Interviewer: What surface does this minibinder cover on its target, phosphoribosylpyrophosphate synthetase from Bacteroidota?

Designer: It lies across a hydrophobic patch formed by strands and a helix, together with neighbouring loops and several acidic side chains. All the structures and binding effects here are computed, and none is measured.

Interviewer: The target sequence is: MILSNSRTLLEDIDAAKQNAYDEEFIFTKNKIVGRNNKKSYGIKDCTLIEYCIHEGMSDPSDQSILFLILCSDGTKGCLSSSYGTYADSDLIEFTLAIK

The 88-residue starting binder is: NRRLARVFRDFEREYVARLRRRFGLNDDEAKRARLRLGAIANRVLRRNYPELYGPEGERISERELRRRLREVFDIAYDILVREGVLNQ

Structure prediction before any mutation:
Amino acid sequence: MILSNSRTLLEDIDAAKQNAYDEEFIFTKNKIVGRNNKKSYGIKDCTLIEYCIHEGMSDPSDQSILFLILCSDGTKGCLSSSYGTYADSDLIEFTLAIK
Amino acid sequence: NRRLARVFRDFEREYVARLRRRFGLNDDEAKRARLRLGAIANRVLRRNYPELYGPEGERISERELRRRLREVFDIAYDILVREGVLNQ
């Protein structure tokens, strides 16, 4: 496993990059887009490798979730969201729909 | 709203523990169940009590906030059990 709930979000992002998950995905309109490569990926193009919820410091509104995703073209990257009351539920449902 | 987020987290933990006990979930299953439950509960909260994201969420008593969030998680739990169990 690359991610750990005993590390901070920043530490896990760094660990992901060291394991070649260096694309930064943005969720939009039920797909993800690579910030660097500008390519779009739908549900059928993605595999969910790992994810971790980070509780933040002591403020529950700072909860976040980090997903590691492998795309069918070999692209590896991170997708993140606020978690809890401010979560993007569409983003989370997207990750639950991919393999 | 820090209080809304805290109460949401408290109930999420409570209801994940219920799922663990009822279905004998291992750690990986519980982690996925938490994600599903949280997503459903978030949608129910936004649909049924959108005002809690505004000034009402700051004015409401702790007792009433907890009553509403329990209702939210009861609904989300029922939805998850009906739909999520069949898809695992």
């Amino acid at each position: 496993m690359i991610l750990s709930n005993s590390r901070t979000l920043l530490e896990d992002i760094d660990a992901a990059k060291q394991n070649a998950y260096d694309e930064e995905f943005i969720f939009t309109k039920n797909k993800i887009v690579g910030r660097n490569n500008k390519k779009s990926y739908g549900i059928k193009d993605c595999t969910l490798i790992e994810y971790c919820i980070h509780e933040g410091m002591s403020d529950p509104s700072d909860q976040s979730i980090l997903f590691l995703i492998l795309c069918s073209d070999g692209t590896k990257g991170c997708l993140s969201s606020s978690y809890g009351t401010y979560a993007d539920s569409d983003l989370i449902e997207f990750t639950l729909a991919i393999k | 709203n820090r209080r809304l987020a805290r109460v949401f987290r408290d109930f999420e933990r409570e209801y994940v523990a219920r799922l663990r006990r009822r279905f004998g979930l291992n750690d990986d299953e519980a982690k996925r169940a938490r994600l599903r439950l949280g997503a459903i509960a978030n949608r129910v909260l936004r649909r049924n009590y959108p005002e809690l994201y505004g000034p009402e969420g700051e004015r409401i008593s702790e007792r009433e906030l907890r009553r509403r969030l329990r209702e939210v998680f009861d609904i989300a739990y029922d939805i998850l059990v009906r739909e999520g169990v069949l898809n695992q």

How do they meet?

Designer: The binder's first helix runs along the target loops around Pro60 and Thr85. Its second crosses the target's Tyr51, Ile65, Tyr83, Ile92 and Leu96. From here on, changed residues are the binder's, and the partners they touch are the target's.

Interviewer: Take Ala5Ser+Asn42Val. Ala5, in the first helix, touches Pro60 and Ser61. Asn42, in the second, hydrogen-bonds to Ser89 and the Gly84 and Thr85 backbones.

Designer: The pair is predicted to be beneficial and becomes the working design. Ser5 keeps its packing and adds a hydrogen bond to Thr85, while Val42 trades its bonds for packing on Thr85. A better fit around that threonine may explain the gain, though neither change is tested alone.

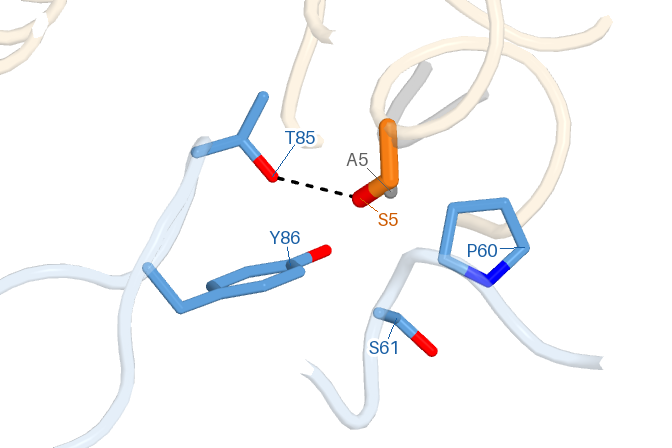
Ala5Ser near target Pro60, Ser61 and Thr85, with the old side chain gray, the new one orange and target residues blue. These views use one predicted model apiece and draw its polar contacts as dashes; only those that persist from model to model count as bonds in the text.

Interviewer: What about Lys31Asn+Arg34Val in the second helix? Lys31 touches Tyr51 and bonds to its backbone. Arg34 touches Ile53, pairs with Glu55 and bonds through its own backbone to Tyr83.

Designer: That is predicted to be strongly deleterious. Asn31 makes a backbone bond to Tyr51, but Val34 only grazes Tyr83. Losing the arginine's several contacts together is a plausible cause.

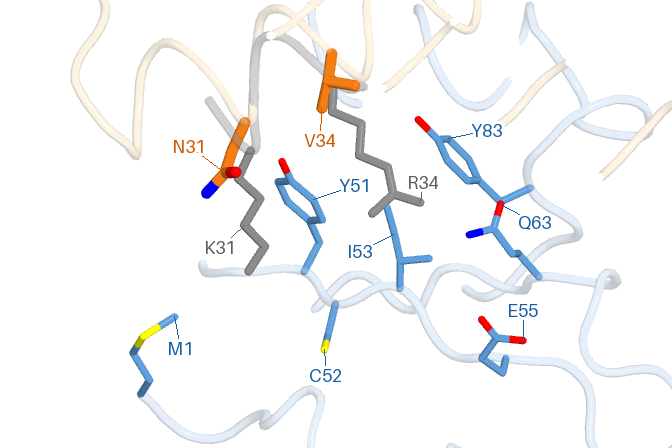
Lys31Asn+Arg34Val beside target Tyr51, Ile53, Glu55 and Tyr83.

Interviewer: And Asn1Ile+Ser5Ile+Leu35Asp+Arg46Leu? Asn1 bonds to Tyr86, Ser5 to Thr85, and Arg46 to the Thr85 and Ala87 backbones. Leu35 sits among Tyr51, Ile65, Phe67, Tyr83, Ile92 and Leu96.

Designer: The prediction is strongly deleterious, and the binder cannot be placed reliably. Burying aspartate's charge in a hydrophobic patch is the likeliest problem, but the other changes could contribute.

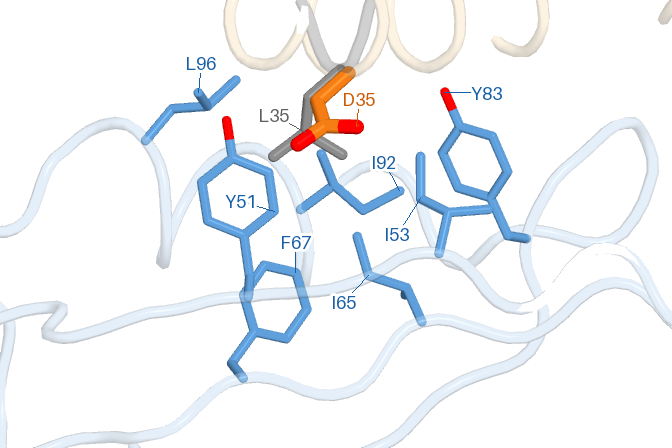
Leu35Asp laid onto the earlier pose, among target Tyr51, Ile65, Phe67, Tyr83 and Leu96.

Interviewer: How does Arg9Val+Lys31Phe fare? Arg9 rests on Pro60, and Lys31 on Tyr51.

Designer: It is predicted to be strongly deleterious. Val9 touches Ser61, and Phe31 spreads over Tyr51, Ile53 and Ile65, while binder Arg32 and Leu35 lose contacts with Tyr51. The ring may displace its neighbours.

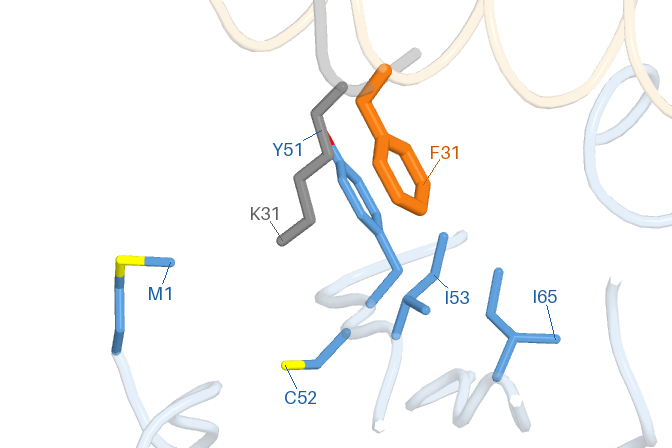
Lys31Phe beside target Tyr51, Ile53 and Ile65.

Interviewer: Consider Asn1Asp+Phe8Leu+Ala39Leu+Arg43His. Asn1 bonds to Tyr86, Phe8 covers Gly84 and Thr85, Ala39 touches Ile92, and Arg43 engages Ser89, Asp90 and Glu93.

Designer: A strongly deleterious effect is predicted. Leu39 reaches more of the target helix, but Asp1 leaves Tyr86, Leu8 keeps only Thr85, and His43 has no lasting partner. Binder Arg2 also loses Asp59, so missing salt bridges probably matter.

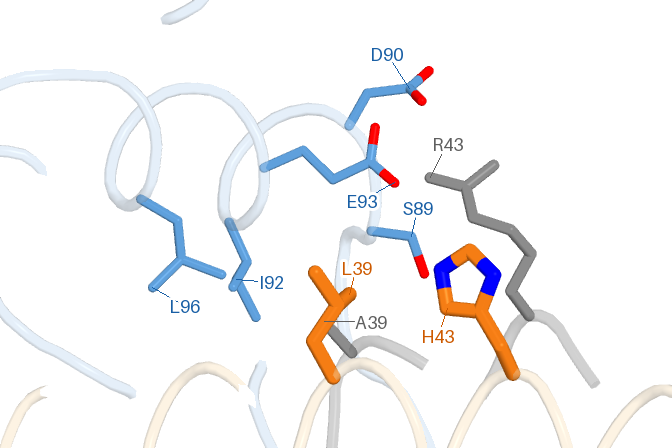
Ala39Leu+Arg43His facing target Ser89, Asp90, Ile92 and Glu93.

Interviewer: What of Ser5Gln+Arg32Phe+Leu35Ile+Val42Gln? Ser5 and Val42 meet Thr85, Arg32 bonds to the Leu96 backbone, and Leu35 fills the patch.

Designer: Together they are predicted to be neutral and are not kept. Gln5 touches Ser61 and Thr85, Phe32 rests on Leu96, and Ile35 gains Ile53 but loses Phe67 and Ile92. Gln42 bonds to Thr85 and Ser89, perhaps offsetting the losses.

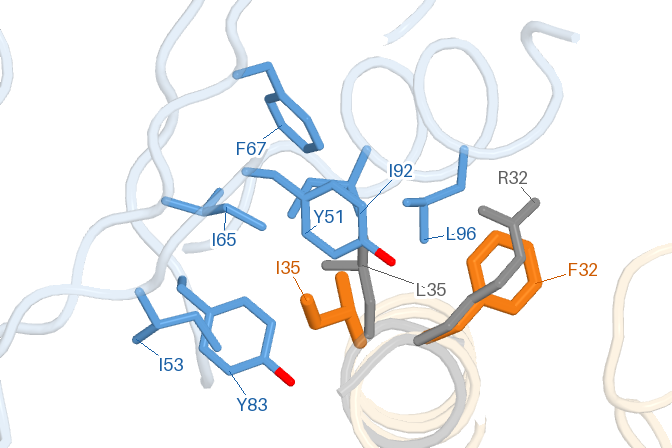
Arg32Phe+Leu35Ile against target Tyr51, Ile53, Ile65 and Leu96.

Interviewer: And Lys31Arg+Tyr53Arg? Lys31 meets Tyr51, while Tyr53, in a binder loop, lies against Thr85 and Tyr86 and bonds to the Thr85 backbone.

Designer: This design is predicted to be deleterious. Arg31 preserves the lysine's contacts, whereas Arg53 retains only Tyr86. That suggests the cost lies in letting go of Thr85.

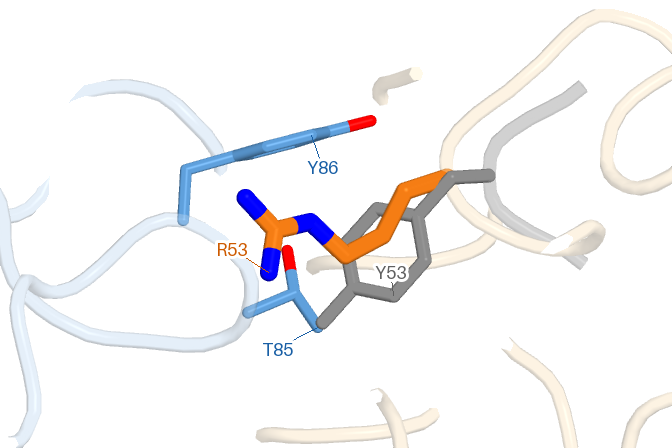
Tyr53Arg beside target Thr85 and Tyr86.

Interviewer: What happens with Asn1Gln+Leu4Ala+Val42Phe+Arg46Lys? Asn1 bonds to Tyr86, and the other three all contact Thr85.

Designer: The set is predicted to be deleterious. Gln1 has no stable partner, Ala4 hardly reaches Thr85, and Lys46 bonds only to Ala87. Phe42 turns to Tyr83, Gly84, Ala87 and Ile92. Again, a looser hold on Thr85 may be responsible.

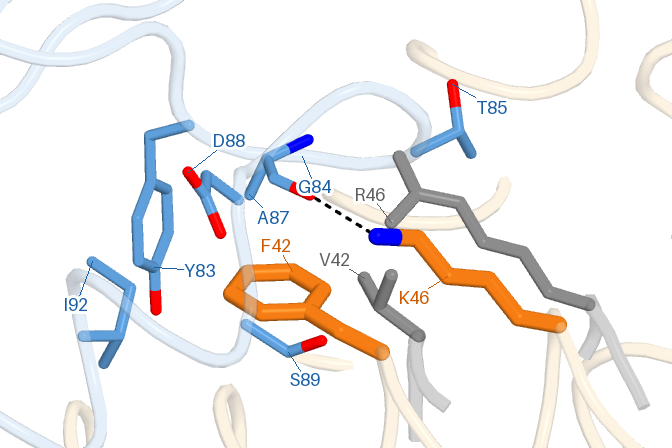
Val42Phe+Arg46Lys near target Tyr83, Thr85, Ala87 and Ile92.

Interviewer: How about Arg13Asn+Leu35Tyr? Arg13 only brushes Glu55, and Leu35 occupies the hydrophobic patch.

Designer: Strongly deleterious, by prediction. Asn13 makes no lasting contact. Tyr35 bonds to Thr95 but loses Ile92, and binder Arg32 comes off Leu96. The larger side chain probably fits the patch poorly despite its new bond.

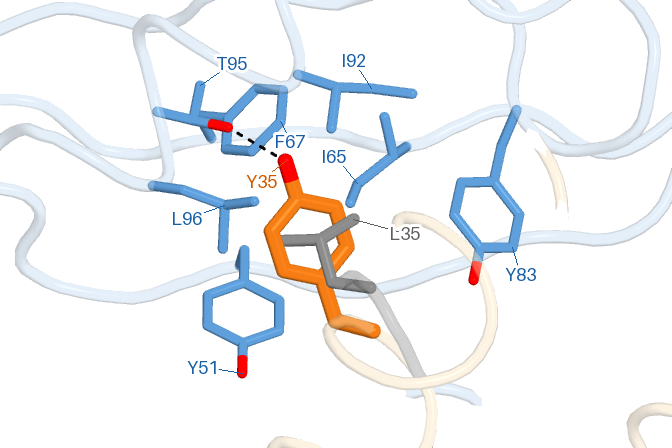
Leu35Tyr among target Ile65, Phe67, Ile92, Thr95 and Leu96.

Interviewer: Take Arg36Met+Ile40Lys+Arg43Lys+Val85Lys. Arg36 touches Leu96, and Arg43 pairs with Asp90 and Glu93. Binder Ile40 and the loop residue Val85 have no regular partners.

Designer: These are predicted to be beneficial, and all four enter the working design. Lys40 forms a salt bridge with Glu93, and Lys43 keeps both acidic partners. Met36 skims Leu96, and Lys85 stays off the target. Extra positive charge facing the acidic helix is the likely advantage.

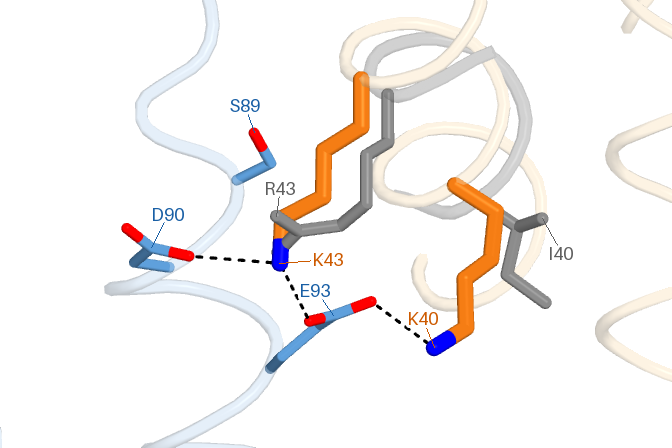
Ile40Lys+Arg43Lys facing target Ser89, Asp90 and Glu93.

Interviewer: What about Asn1Asp+Arg32Val+Leu35Ile+Ala39Glu? Asn1 bonds to Tyr86, Arg32 holds Leu96, Leu35 fills the patch, and Ala39 now touches Ser89, Ile92 and Glu93.

Designer: They are predicted to be strongly deleterious. Asp1 merely rests on Tyr86, Val32 leaves Leu96, and Ile35 covers less of the patch. Glu39 sits close to Glu93, which loses its bridge to binder Lys40, so charge repulsion probably contributes.

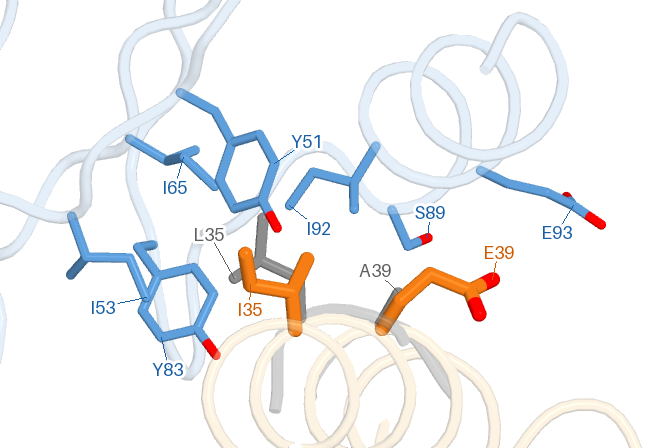
Leu35Ile+Ala39Glu near target Tyr51, Ile65, Ile92 and Glu93.

Interviewer: And Glu12Leu+Arg32Ile? Glu12, in the first helix, lies against Tyr83 and hydrogen-bonds to it. Arg32 touches Leu96 and bonds to its backbone.

Designer: Here too the prediction is strongly deleterious. Leu12 scarcely meets Tyr83, and Ile32 shifts to Tyr51. Neither side chain can hydrogen-bond, which may account for the decline.

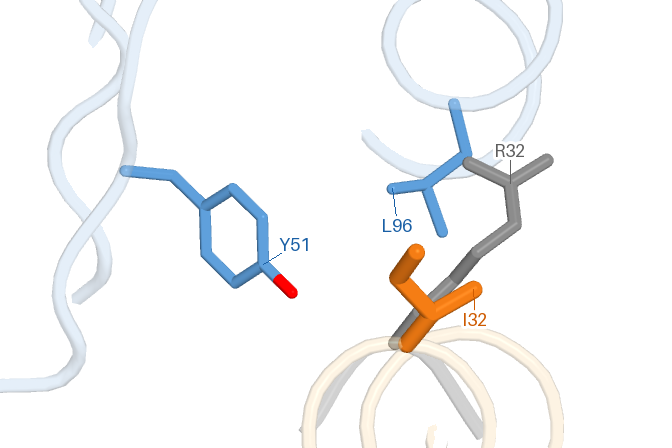
Arg32Ile with target Tyr51 and Leu96.

Interviewer: Consider Ser5Gln+Arg32Leu. Ser5 touches Pro60 and Ser61 and bonds to Thr85, while Arg32 holds Leu96.

Designer: A deleterious effect is predicted. Gln5 bonds to Ser61 and touches Tyr86, giving up Thr85, and Leu32 meets Leu96 without the backbone bond. Similar losses appear in the earlier neutral design, where the accompanying changes may compensate.

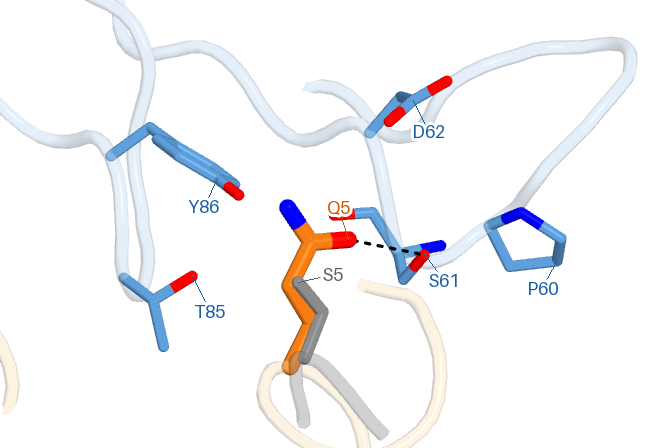
Ser5Gln near target Pro60, Ser61, Thr85 and Tyr86.

Interviewer: What of Asn1Phe+Leu4His+Leu35Trp+Ala39Phe? The old residues contact Tyr86, Thr85, the hydrophobic patch and the target helix, respectively.

Designer: That combination is predicted to be strongly deleterious. No dependable binding arrangement emerges, so contacts cannot explain it. Large rings at binder positions 35 and 39 might crowd the interface.

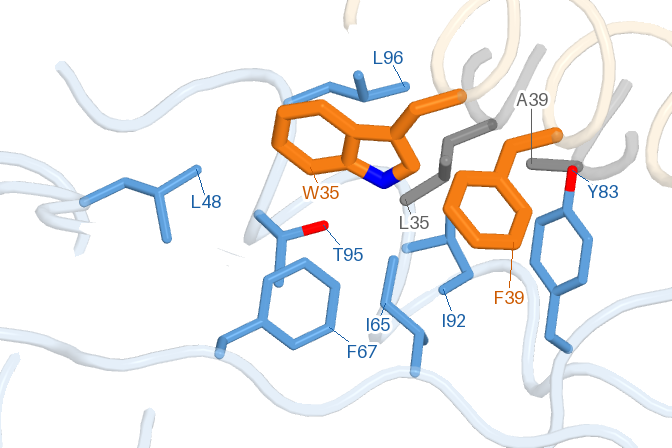
Leu35Trp+Ala39Phe with target Ile65, Phe67, Tyr83, Ile92 and Leu96.

Interviewer: How does Arg9Lys+Arg34Gln+Ala39Asn+Arg46Met fare? Arg9 touches Pro60, Arg34 meets Ile53, Glu55 and Tyr83, Ala39 faces the target helix, and Arg46 bonds to Ala87.

Designer: It is predicted to be neutral, so the working design stands. Gln34 keeps only its backbone bond to Tyr83, and Met46 disengages. However, Lys9 takes over the Glu55 salt bridge, and Asn39 bonds to Ser89 and Glu93. Gains and losses appear to cancel.

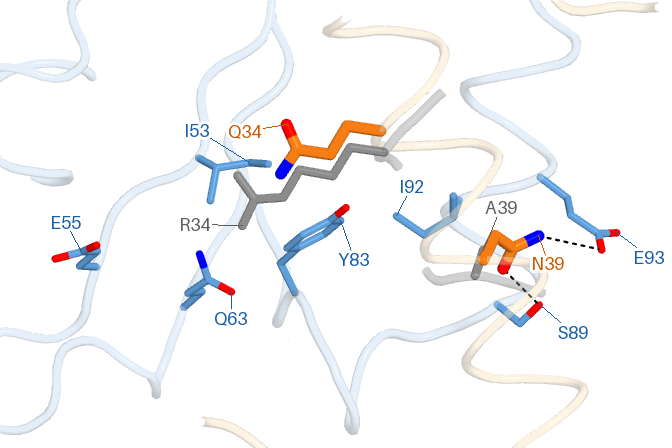
Arg34Gln+Ala39Asn near target Glu55, Tyr83, Ser89 and Glu93.

Interviewer: And Lys31Gly+Gly38Ser, both in the second helix? Lys31 touches Tyr51 and bonds to its backbone, while Gly38 hardly reaches Tyr83.

Designer: The pair is predicted to be beneficial and is carried forward. Gly31 bonds to Tyr51 through its own backbone, Ser38 settles against Tyr83, and binder Val42 gains Ser89. The helix may seat better, though the credit cannot be divided between the changes.

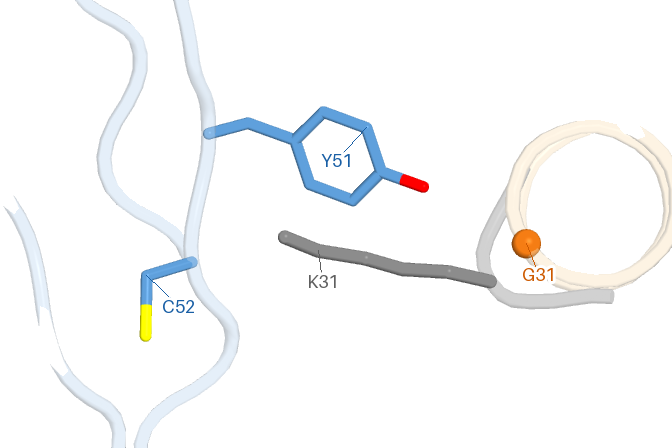
Lys31Gly beside target Tyr51 and Cys52.

Interviewer: What about Ser5Asn+Arg34Ile? Ser5 meets Pro60, Ser61 and Thr85, and Arg34 meets Ile53, Glu55 and Tyr83.

Designer: This is predicted to be deleterious. Asn5 bonds to Thr85 but leaves Pro60 and Ser61, and Ile34 only brushes Tyr83. Like valine, isoleucine loses the backbone bond that glutamine preserves, so branching near the backbone may suit position 34 poorly.

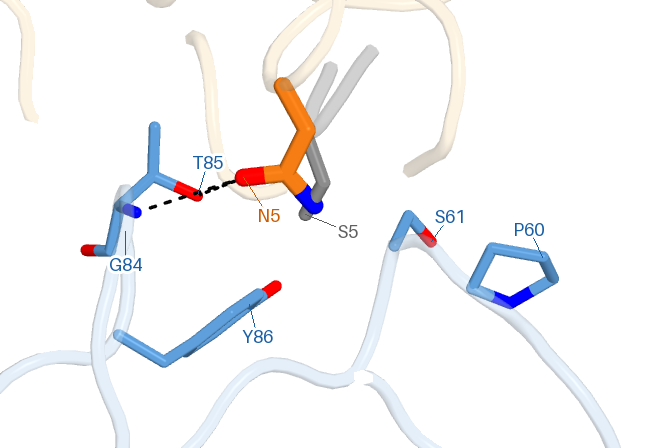
Ser5Asn near target Pro60, Ser61 and Thr85.

Interviewer: Take Asn1His+Glu12Asp. Asn1 bonds through its backbone to Tyr86, and Glu12 bonds to Tyr83.

Designer: The prediction is deleterious. Both new residues make only glancing contact with their tyrosines. Aspartate is probably too short, and new bonds to Tyr83 from binder Arg34 and Ser38 apparently do not make up the difference.

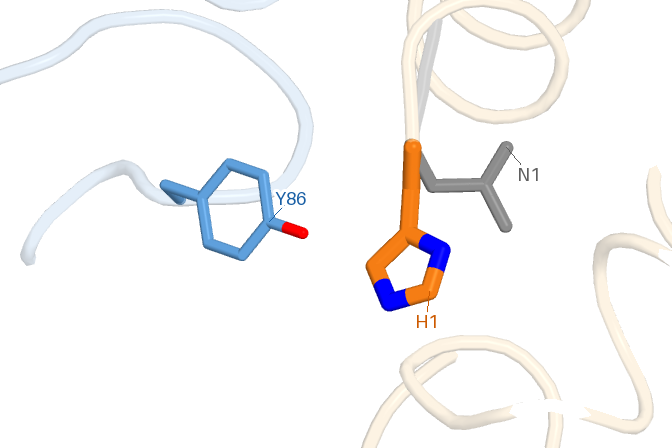
Asn1His beside target Tyr86.

Interviewer: And Leu4Phe+Arg6Leu+Glu12Arg+Lys40Gln? Leu4 touches Thr85, Arg6 grazes Pro60, Glu12 bonds to Tyr83, and Lys40 pairs with Glu93.

Designer: These are predicted to be strongly deleterious. Phe4 rests on Thr85, Leu6 on Pro60, and Arg12 bonds to Gln63 and the Tyr83 backbone. Yet Gln40 loses Glu93 and binder Arg2 loses Asp59, and those salt bridges may outweigh the new contacts.

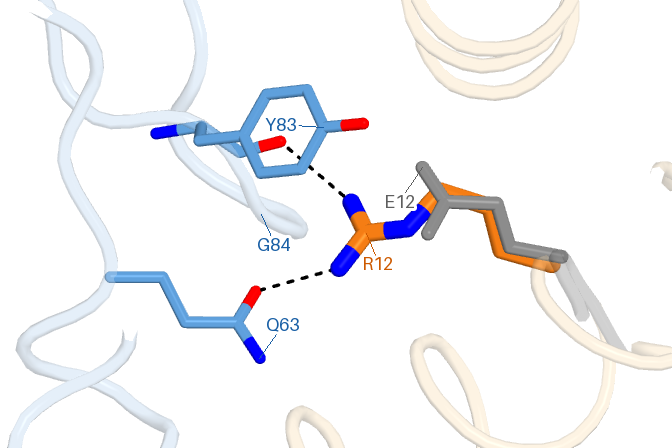
Glu12Arg near target Gln63, Tyr83 and Gly84.

Interviewer: Which design is best overall?

Designer: The one carrying Ala5Ser+Lys31Gly+Arg36Met+Gly38Ser+Ile40Lys+Asn42Val+Arg43Lys+Val85Lys. It is predicted to be far better than the start, with a confidently modelled interface.

Its sequence is: NRRLSRVFRDFEREYVARLRRRFGLNDDEAGRARLMLSAKAVKVLRRNYPELYGPEGERISERELRRRLREVFDIAYDILVREGKLNQ

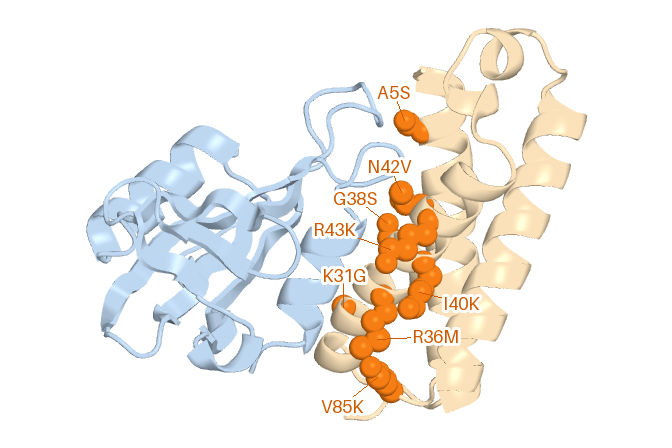
The final complex, with the target pale blue, the binder pale orange and side chains that differ from the start as orange spheres.

Interviewer: So what does this target want from a binder?

Designer: Because the changes come in groups, each preference is an inference. The predictions favor leucine at binder position 35 on the hydrophobic patch, with small residues nearby at 31, 38 and 39. They favor enclosing target Thr85 with the binder's Leu4, Phe8 and Val42, backed by hydrogen bonds from Ser5, Arg46 and Tyr53. Binder Glu12 suits target Tyr83, and binder Arg32 suits the Leu96 backbone.

Around the rim, they favor positive binder residues opposite the target's acids: Arg2 at Asp59, Arg34 at Glu55, Lys40 at Glu93, and Lys43 at Asp90 and Glu93. They disfavor charge or large rings at position 35, an acid or bulky hydrophobic residue at 39, valine or isoleucine at 32 and 34, and replacing Glu12. Extra contacts seem to help little when they displace the hydrogen bonds and salt bridges already there.